# Mutating a minibinder against an Algoriphagus protein

Our target is a nucleotidyltransferase domain-containing protein from Algoriphagus.

Target sequence: MSDKEEIVKGIVDMASRKYPKSELYLFGSQANGNSKALSDYDILVLLDLDKVPLAKEIAIMDDFYELELRTGAVISPIVYSKSYWNKTRKSTQLFEKISNDAIRIK

Starting binder: SEREEARERGRELAEEYYNAGGSKDVPIFMDYVDRAARHLTSDSALTGFTSAAKYAFLKLIAQ

The two are predicted to dock like this:
């Protein structure tokens, strides 16, 4: 299993245990094949909630940061409610990038 | 690195906004982040900045 496959599997395994109803998307350099050995893992986390409690979002971000520390990979998570993402963020630069390039990983 | 510099700028943005008495409404803050990020062209910089800014802001308003 490649280093990329191991990192992505680790992300998916963690999210499946802790956020089973979440959708996860990989985007950026790892999604479009421009990756390097120490390259970034840009992760969109969409939660099946209308509003994400502040404490829950912080805990999710902490989990991803812990995974970054453990693996040495650079992991940048962005967390939104699925409904908020699709309704409110459509006009953003980030939404456009993800819509064009993202790969669903969970 | 470019991403680490972007992360640092994102954390600084959140701290400056919070200390200046900015709105504690997360969507309003994220609109500000989007405006501040308008000239970032690198995917690494955009994502690192946005992710770090949001995380830092959430921790500030949770304290």
């Amino acid at each position: 299993m490649s280093d990329k496959e191991e990192i992505v599997k680790g992300i998916v395994d963690m999210a499946s245990r802790k956020y089973p109803k979440s959708e996860l998307y990989l985007f950026g350099s790892q999604a479009n094949g421009n990756s390097k050995a120490l390259s970034d893992y840009d992760i969109l986390v969409l939660l099946d909630l209308d509003k994400v409690p502040l404490a829950k979002e912080i805990a999710i971000m902490d989990d991803f940061y812990e995974l970054e520390l453990r693996t040495g990979a650079v992991i940048s998570p962005i967390v939104y409610s699925k409904s908020y993402w699709n309704k409110t963020r459509k006009s953003t630069q980030l939404f456009e990038k993800i819509s064009n390039d993202a790969i669903r990983i969970k | 690195s470019e991403r680490e510099e972007a992360r640092e700028r994102g954390r600084e943005l959140a701290e400056e906004y919070y200390n200046a008495g900015g709105s504690k409404d997360v969507p309003i803050f994220m609109d500000y982040v989007d405006r501040a990020a308008r000239h970032l062209t690198s995917d690494s910089a955009l994502t690192g900045f946005t992710s770090a800014a949001k995380y830092a802001f959430l921790k500030l308003i949770a304290q």

Every structure and every change in binding we discuss is a computed prediction, with nothing measured at the bench.

1. We begin with Y55L, in the binder's third helix, which is expected to hurt binding greatly. Tyr55 lies against the target's Met61 and hydrogen bonds to its Asp62. Leucine has neither the ring nor the hydroxyl, and the mutant cannot be placed reliably on the target, so we cannot tell which loss matters. The starting design remains the parent, the best so far, on which we build.

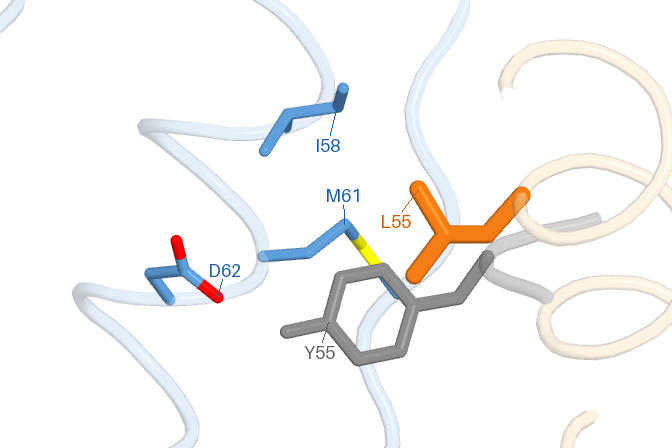
Y55L beside target Ile58, Met61 and Asp62, with the old side chain in gray, the new one in orange and target residues in blue. Each close-up shows one of several predicted models, with close polar atoms joined by dashes; the discussion ignores those that don't recur across predictions.

2. Next come P27Y and D34Q in helix 2, with Y55M. Together they are expected to hurt badly. In the parent, Pro27 touches the target's Tyr84, and Asp34 forms a salt bridge with target Arg89. Glutamine gives up that charge, and methionine removes the ring at 55. Again no dependable binding arrangement emerges, and we cannot divide the blame.

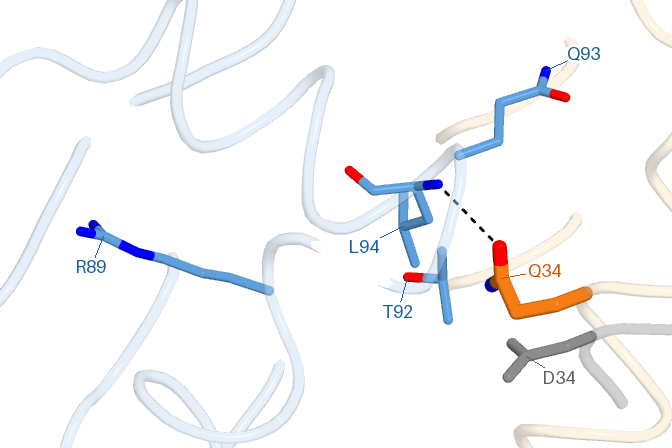
D34Q with target Arg89, Thr92, Gln93 and Leu94.

3. S51Y, in helix 3, is expected to help a great deal. Ser51 hydrogen bonds to the backbone of target Pro77, whereas tyrosine rests against target Met61, Ser76 and Pro77. The ring probably fills space that serine leaves empty, burying enough surface to outweigh the lost bond. Next door, binder Thr50 gains contact with target Leu94. This becomes the parent.

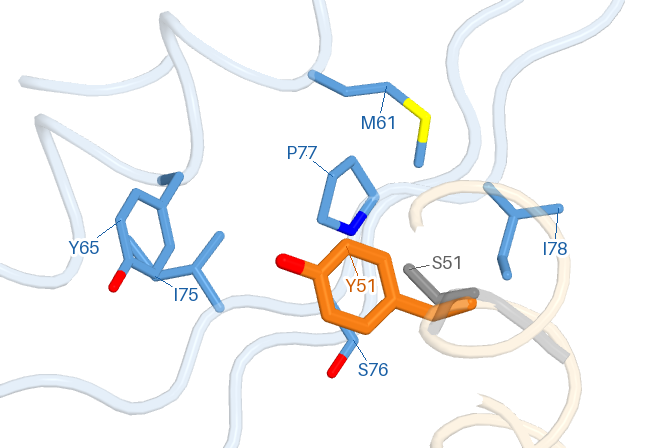
S51Y among target residues including Met61, Ser76 and Pro77.

4. One helical turn away, T47Y is expected to help. Thr47 touches the target's Phe27, Asp42 and Ile78. Tyrosine lets go of Ile78, keeps the others and reaches target Gly28 and Leu94. A broad ring plausibly covers this partly hydrophobic patch better than a short, branched side chain, although some packing elsewhere is lost. We carry Tyr47 forward with Tyr51.

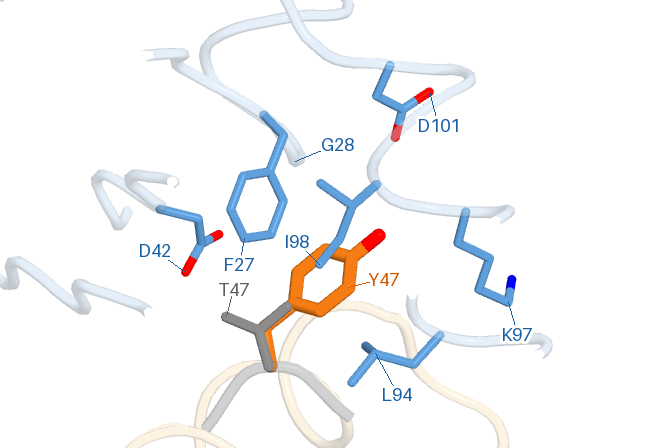
T47Y with target neighbors including Phe27, Gly28, Asp42 and Leu94.

5. This step combines T50V, Y51S and L58Y, all in helix 3, and is expected to hurt severely. Val50 still touches target Leu94. Tyr58 keeps leucine's contacts with target Leu54, Glu57 and Ile58, adding a hydrogen bond to Glu57. Ser51 makes hydrogen bonds but no longer reaches target Met61. Undoing step 3 is the likeliest cause, though the other mutations may contribute.

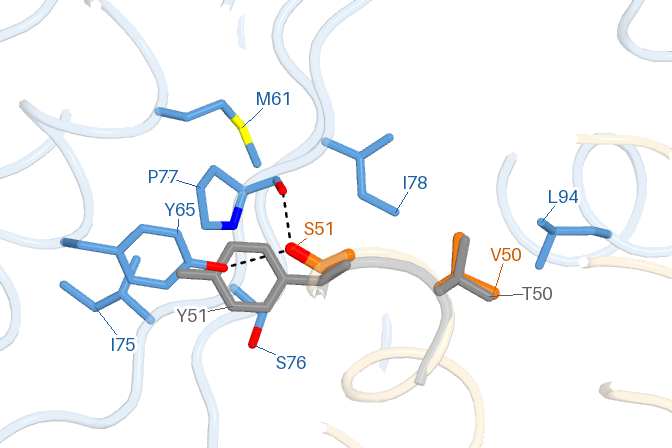
Y51S and T50V near target Met61, Tyr65, Ser76, Pro77 and Leu94.

6. Now take R7K, Y51N and A62S, which are expected to hurt. Arg7, in helix 1, forms a salt bridge with target Glu68 and hydrogen bonds to target Ser76 and the Ile75 backbone. Lysine, lacking arginine's forked head, pairs with target Asp40 instead. Asn51 trades ring packing for a backbone hydrogen bond to target Pro77, while Ser62 touches target Leu54 as alanine does. Positions 7 and 51 are both reasonable suspects.

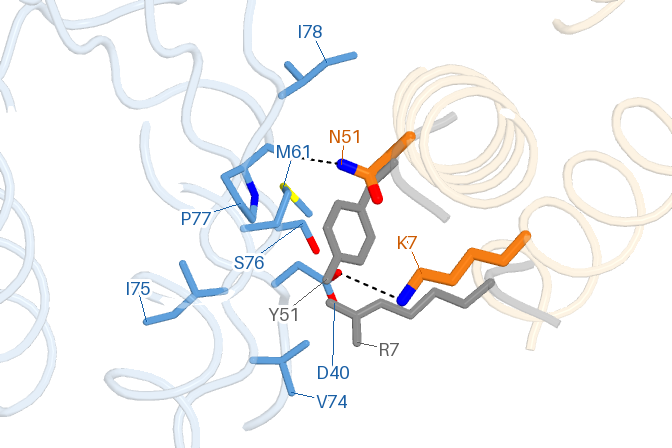
Y51N and R7K near target Asp40, Met61, Ile75, Ser76 and Pro77.

7. R7K joins D43L and I61W, at opposite ends of helix 3, and the set is expected to hurt greatly. Lys7 again turns to target Asp40. Leu43 touches target Lys97 but cannot replace aspartate's salt bridge to it. Trp61, despite its size, only grazes target Leu54, against which isoleucine sits well. Any of these losses could matter.

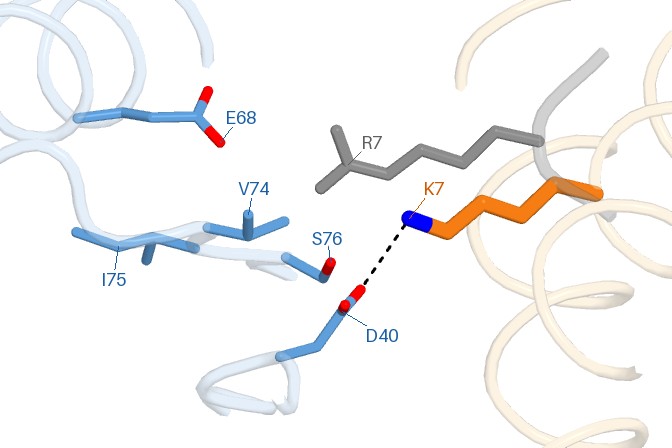
R7K with target Asp40, Glu68, Val74, Ile75 and Ser76.

8. D34K, Y47F and L58A together are expected to hurt badly. Lys34 lies against target Thr92 and Phe95, and Phe47 keeps the same partners as tyrosine. Ala58 reaches only target Ile58, leaving Leu54 and Glu57 behind. That lost packing is the most visible explanation, but the charge reversal at 34 and the missing hydroxyl at 47 are not tested separately.

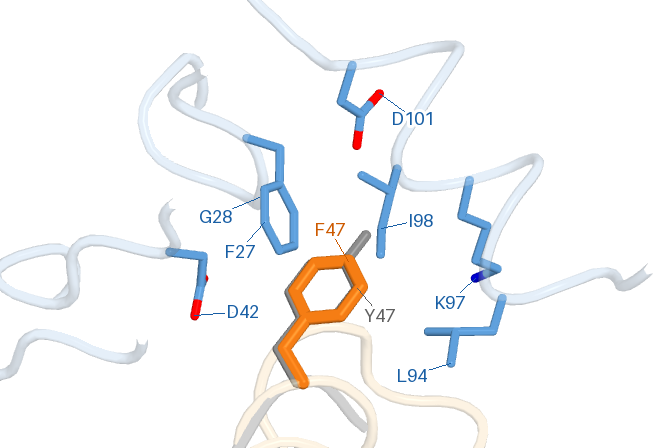
Y47F among target residues including Phe27, Gly28, Asp42 and Leu94.

9. D34E alone is expected to make little difference. The parent's Asp34 only brushes target Thr92 and Leu94. The longer glutamate settles against Thr92 and hydrogen bonds to the target's Gln93 backbone, while binder Ser44 loses its bond to target Asp40. These changes may cancel or simply matter little. We keep the parent from step 4.

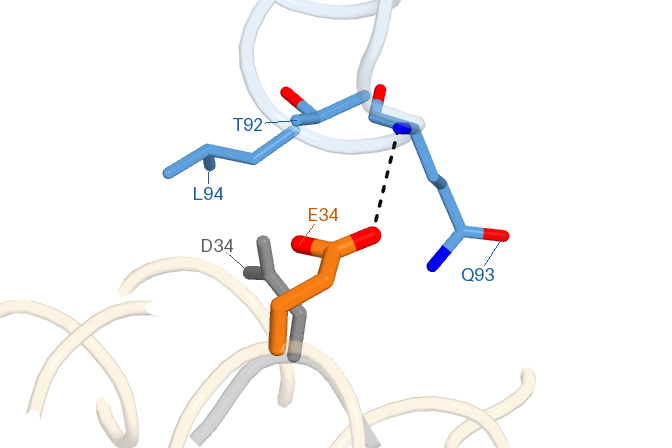
D34E beside target Thr92, Gln93 and Leu94.

10. At the start of helix 3, D43Y is expected to hurt. Asp43 pairs with the target's Lys97 but also sits near its negatively charged Asp101. Tyrosine removes that repulsion and still touches Lys97, at the price of the salt bridge. The charge pair appears to be worth more than the relief.

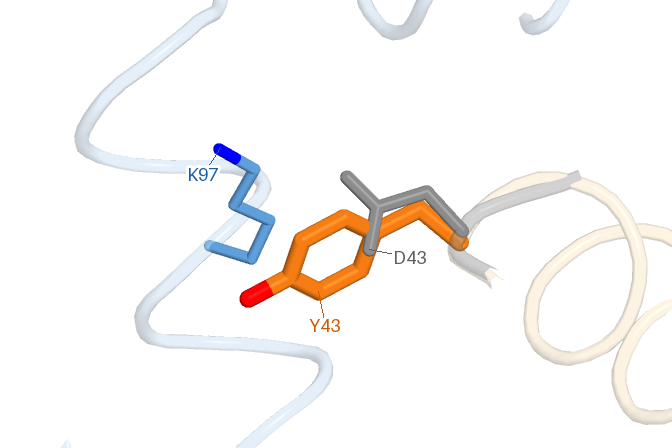
D43Y next to target Lys97.

11. Near the other end of that helix, K59M is expected to hurt. Lys59 only skims target Ile58, and methionine finds no lasting partner. Farther off, binder Arg7 switches from target Glu68 to Asp40, and binder Arg3 loses its hydrogen bond to target Ser76. The local contacts do not explain this result.

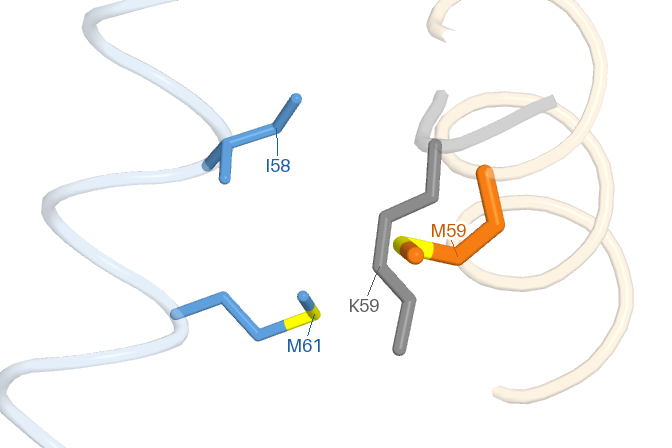
K59M with target Ile58 and Met61.

12. We turn to R3K, L46S and L58K, a combination expected to hurt severely. The mutant has no trustworthy placement, so we reason from the parent. There, Arg3 pairs with target Asp40 and Asp42, Leu46 lies against target Leu94 and Lys97, and Leu58 covers target Leu54 and Ile58. Shrinking one leucine and putting a charge in place of the other could both spoil hydrophobic packing.

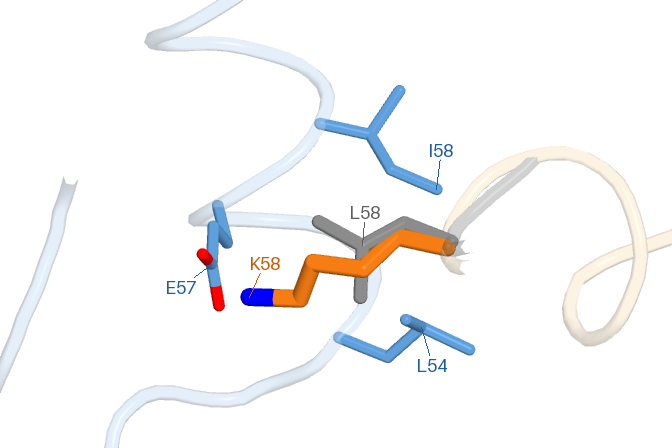
L58K, laid onto the parent's pose, beside target Leu54, Glu57 and Ile58.

13. R3K by itself, in helix 1, is expected to leave binding about the same. Lysine keeps the salt bridges to target Asp40 and Asp42, loses the hydrogen bond to target Ser76 and touches target Val74. Positive charge seems to be the main requirement here, which points toward the leucine mutations as the trouble in step 12. The parent keeps Arg3.

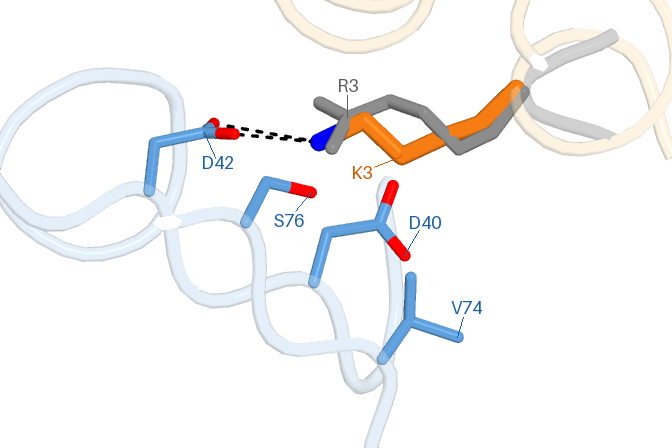
R3K with target Asp40, Asp42, Val74 and Ser76.

14. Y55F is expected to hurt greatly. Phenylalanine still lies against target Met61 but cannot hydrogen bond to target Asp62. Since only a hydroxyl is removed, that bond looks important for a ring of this size. The binder's Arg3 and Arg7 also shift as in step 11, so the effect may not be wholly local.

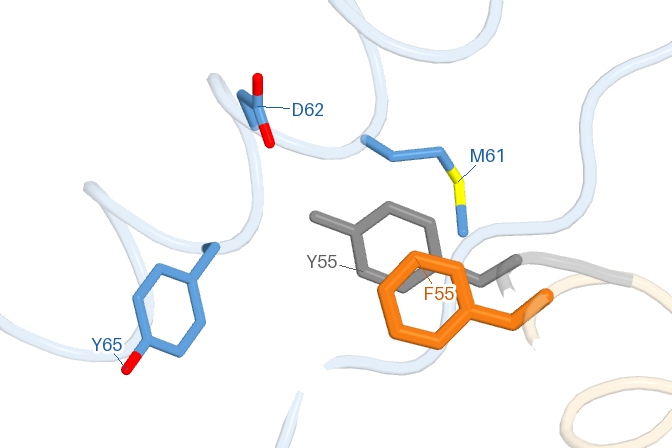
Y55F beside target Met61, Asp62 and Tyr65.

15. P27E, M30E and D34E, all in helix 2, are expected to help. The parent's Pro27 has no stable contact, and its Met30 scarcely reaches target Tyr80. Now Glu27 meets target Tyr84, Glu30 lies against Tyr80 and hydrogen bonds to Tyr84, and Glu34 touches target Thr92. The target's Arg89 gains a hydrogen bond with the Glu30 backbone and a salt bridge with binder Asp31. Long acidic side chains may suit this surface of tyrosines and arginine. D34E alone changes little, so the gain probably needs at least one of the others. All three enter the new parent.

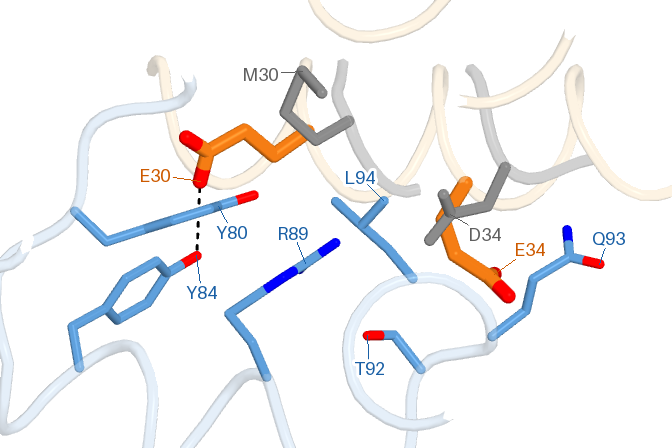
D34E and M30E near target Tyr80, Tyr84, Arg89 and Thr92.

16. Y55W is expected neither to help nor to hurt appreciably. Tryptophan loses the hydrogen bond to target Asp62 but spans target Ile58 as well as Met61, so its larger surface may compensate in a way phenylalanine cannot. The binder's arginines shift here too, making that shift alone a poor explanation for steps 11 and 14. The parent keeps Tyr55.

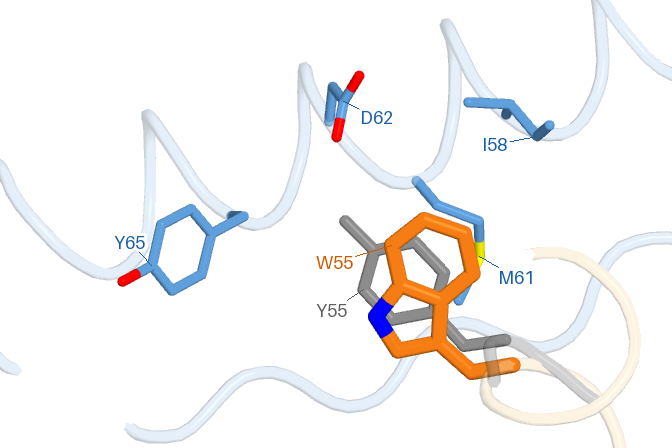
Y55W with target Ile58, Met61, Asp62 and Tyr65.

The best design overall comes from step 15. It carries P27E, M30E, D34E, T47Y and S51Y, has a confidently modelled interface, and is predicted to bind far better than the start.

Final binder: SEREEARERGRELAEEYYNAGGSKDVEIFEDYVERAARHLTSDSALYGFTYAAKYAFLKLIAQ

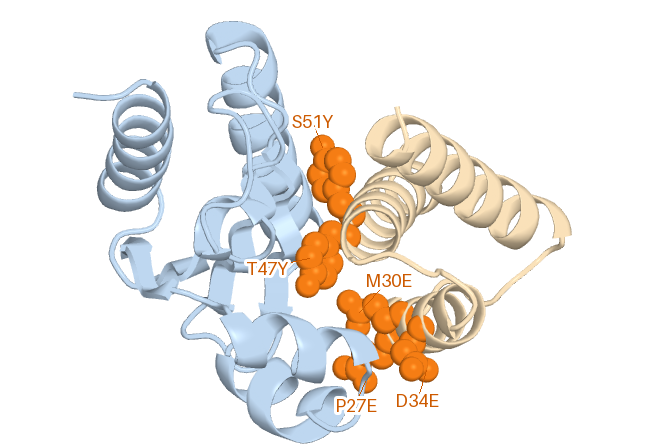
The final complex, with the target in pale blue, the binder in pale orange and side chains that differ from the start as orange spheres.

So what does this target want from a binder? The predictions favor large aromatic side chains along helix 3: above all tyrosine at 51, against target Met61 and Pro77, and then tyrosine at 47, against target Phe27 and Leu94. Position 55 does best with tyrosine or tryptophan. Leucines at 46 and 58 seem worth keeping, though that evidence comes from combined mutations.

Around this core, the predictions favor complementary charge. That means arginine or lysine at 3 for target Asp40 and Asp42, aspartate at 43 for target Lys97, and probably arginine at 7 for target Glu68. Glutamates at 27, 30 and 34 are favored as a group, facing the target's surface around Tyr84 and Arg89.

They argue against small polar residues at 51, leucine or phenylalanine at 55, and trading the salt bridge at 43 for bulk. They also disfavor methionine at 59, a reminder that a residue with almost no target contact is not always free to change.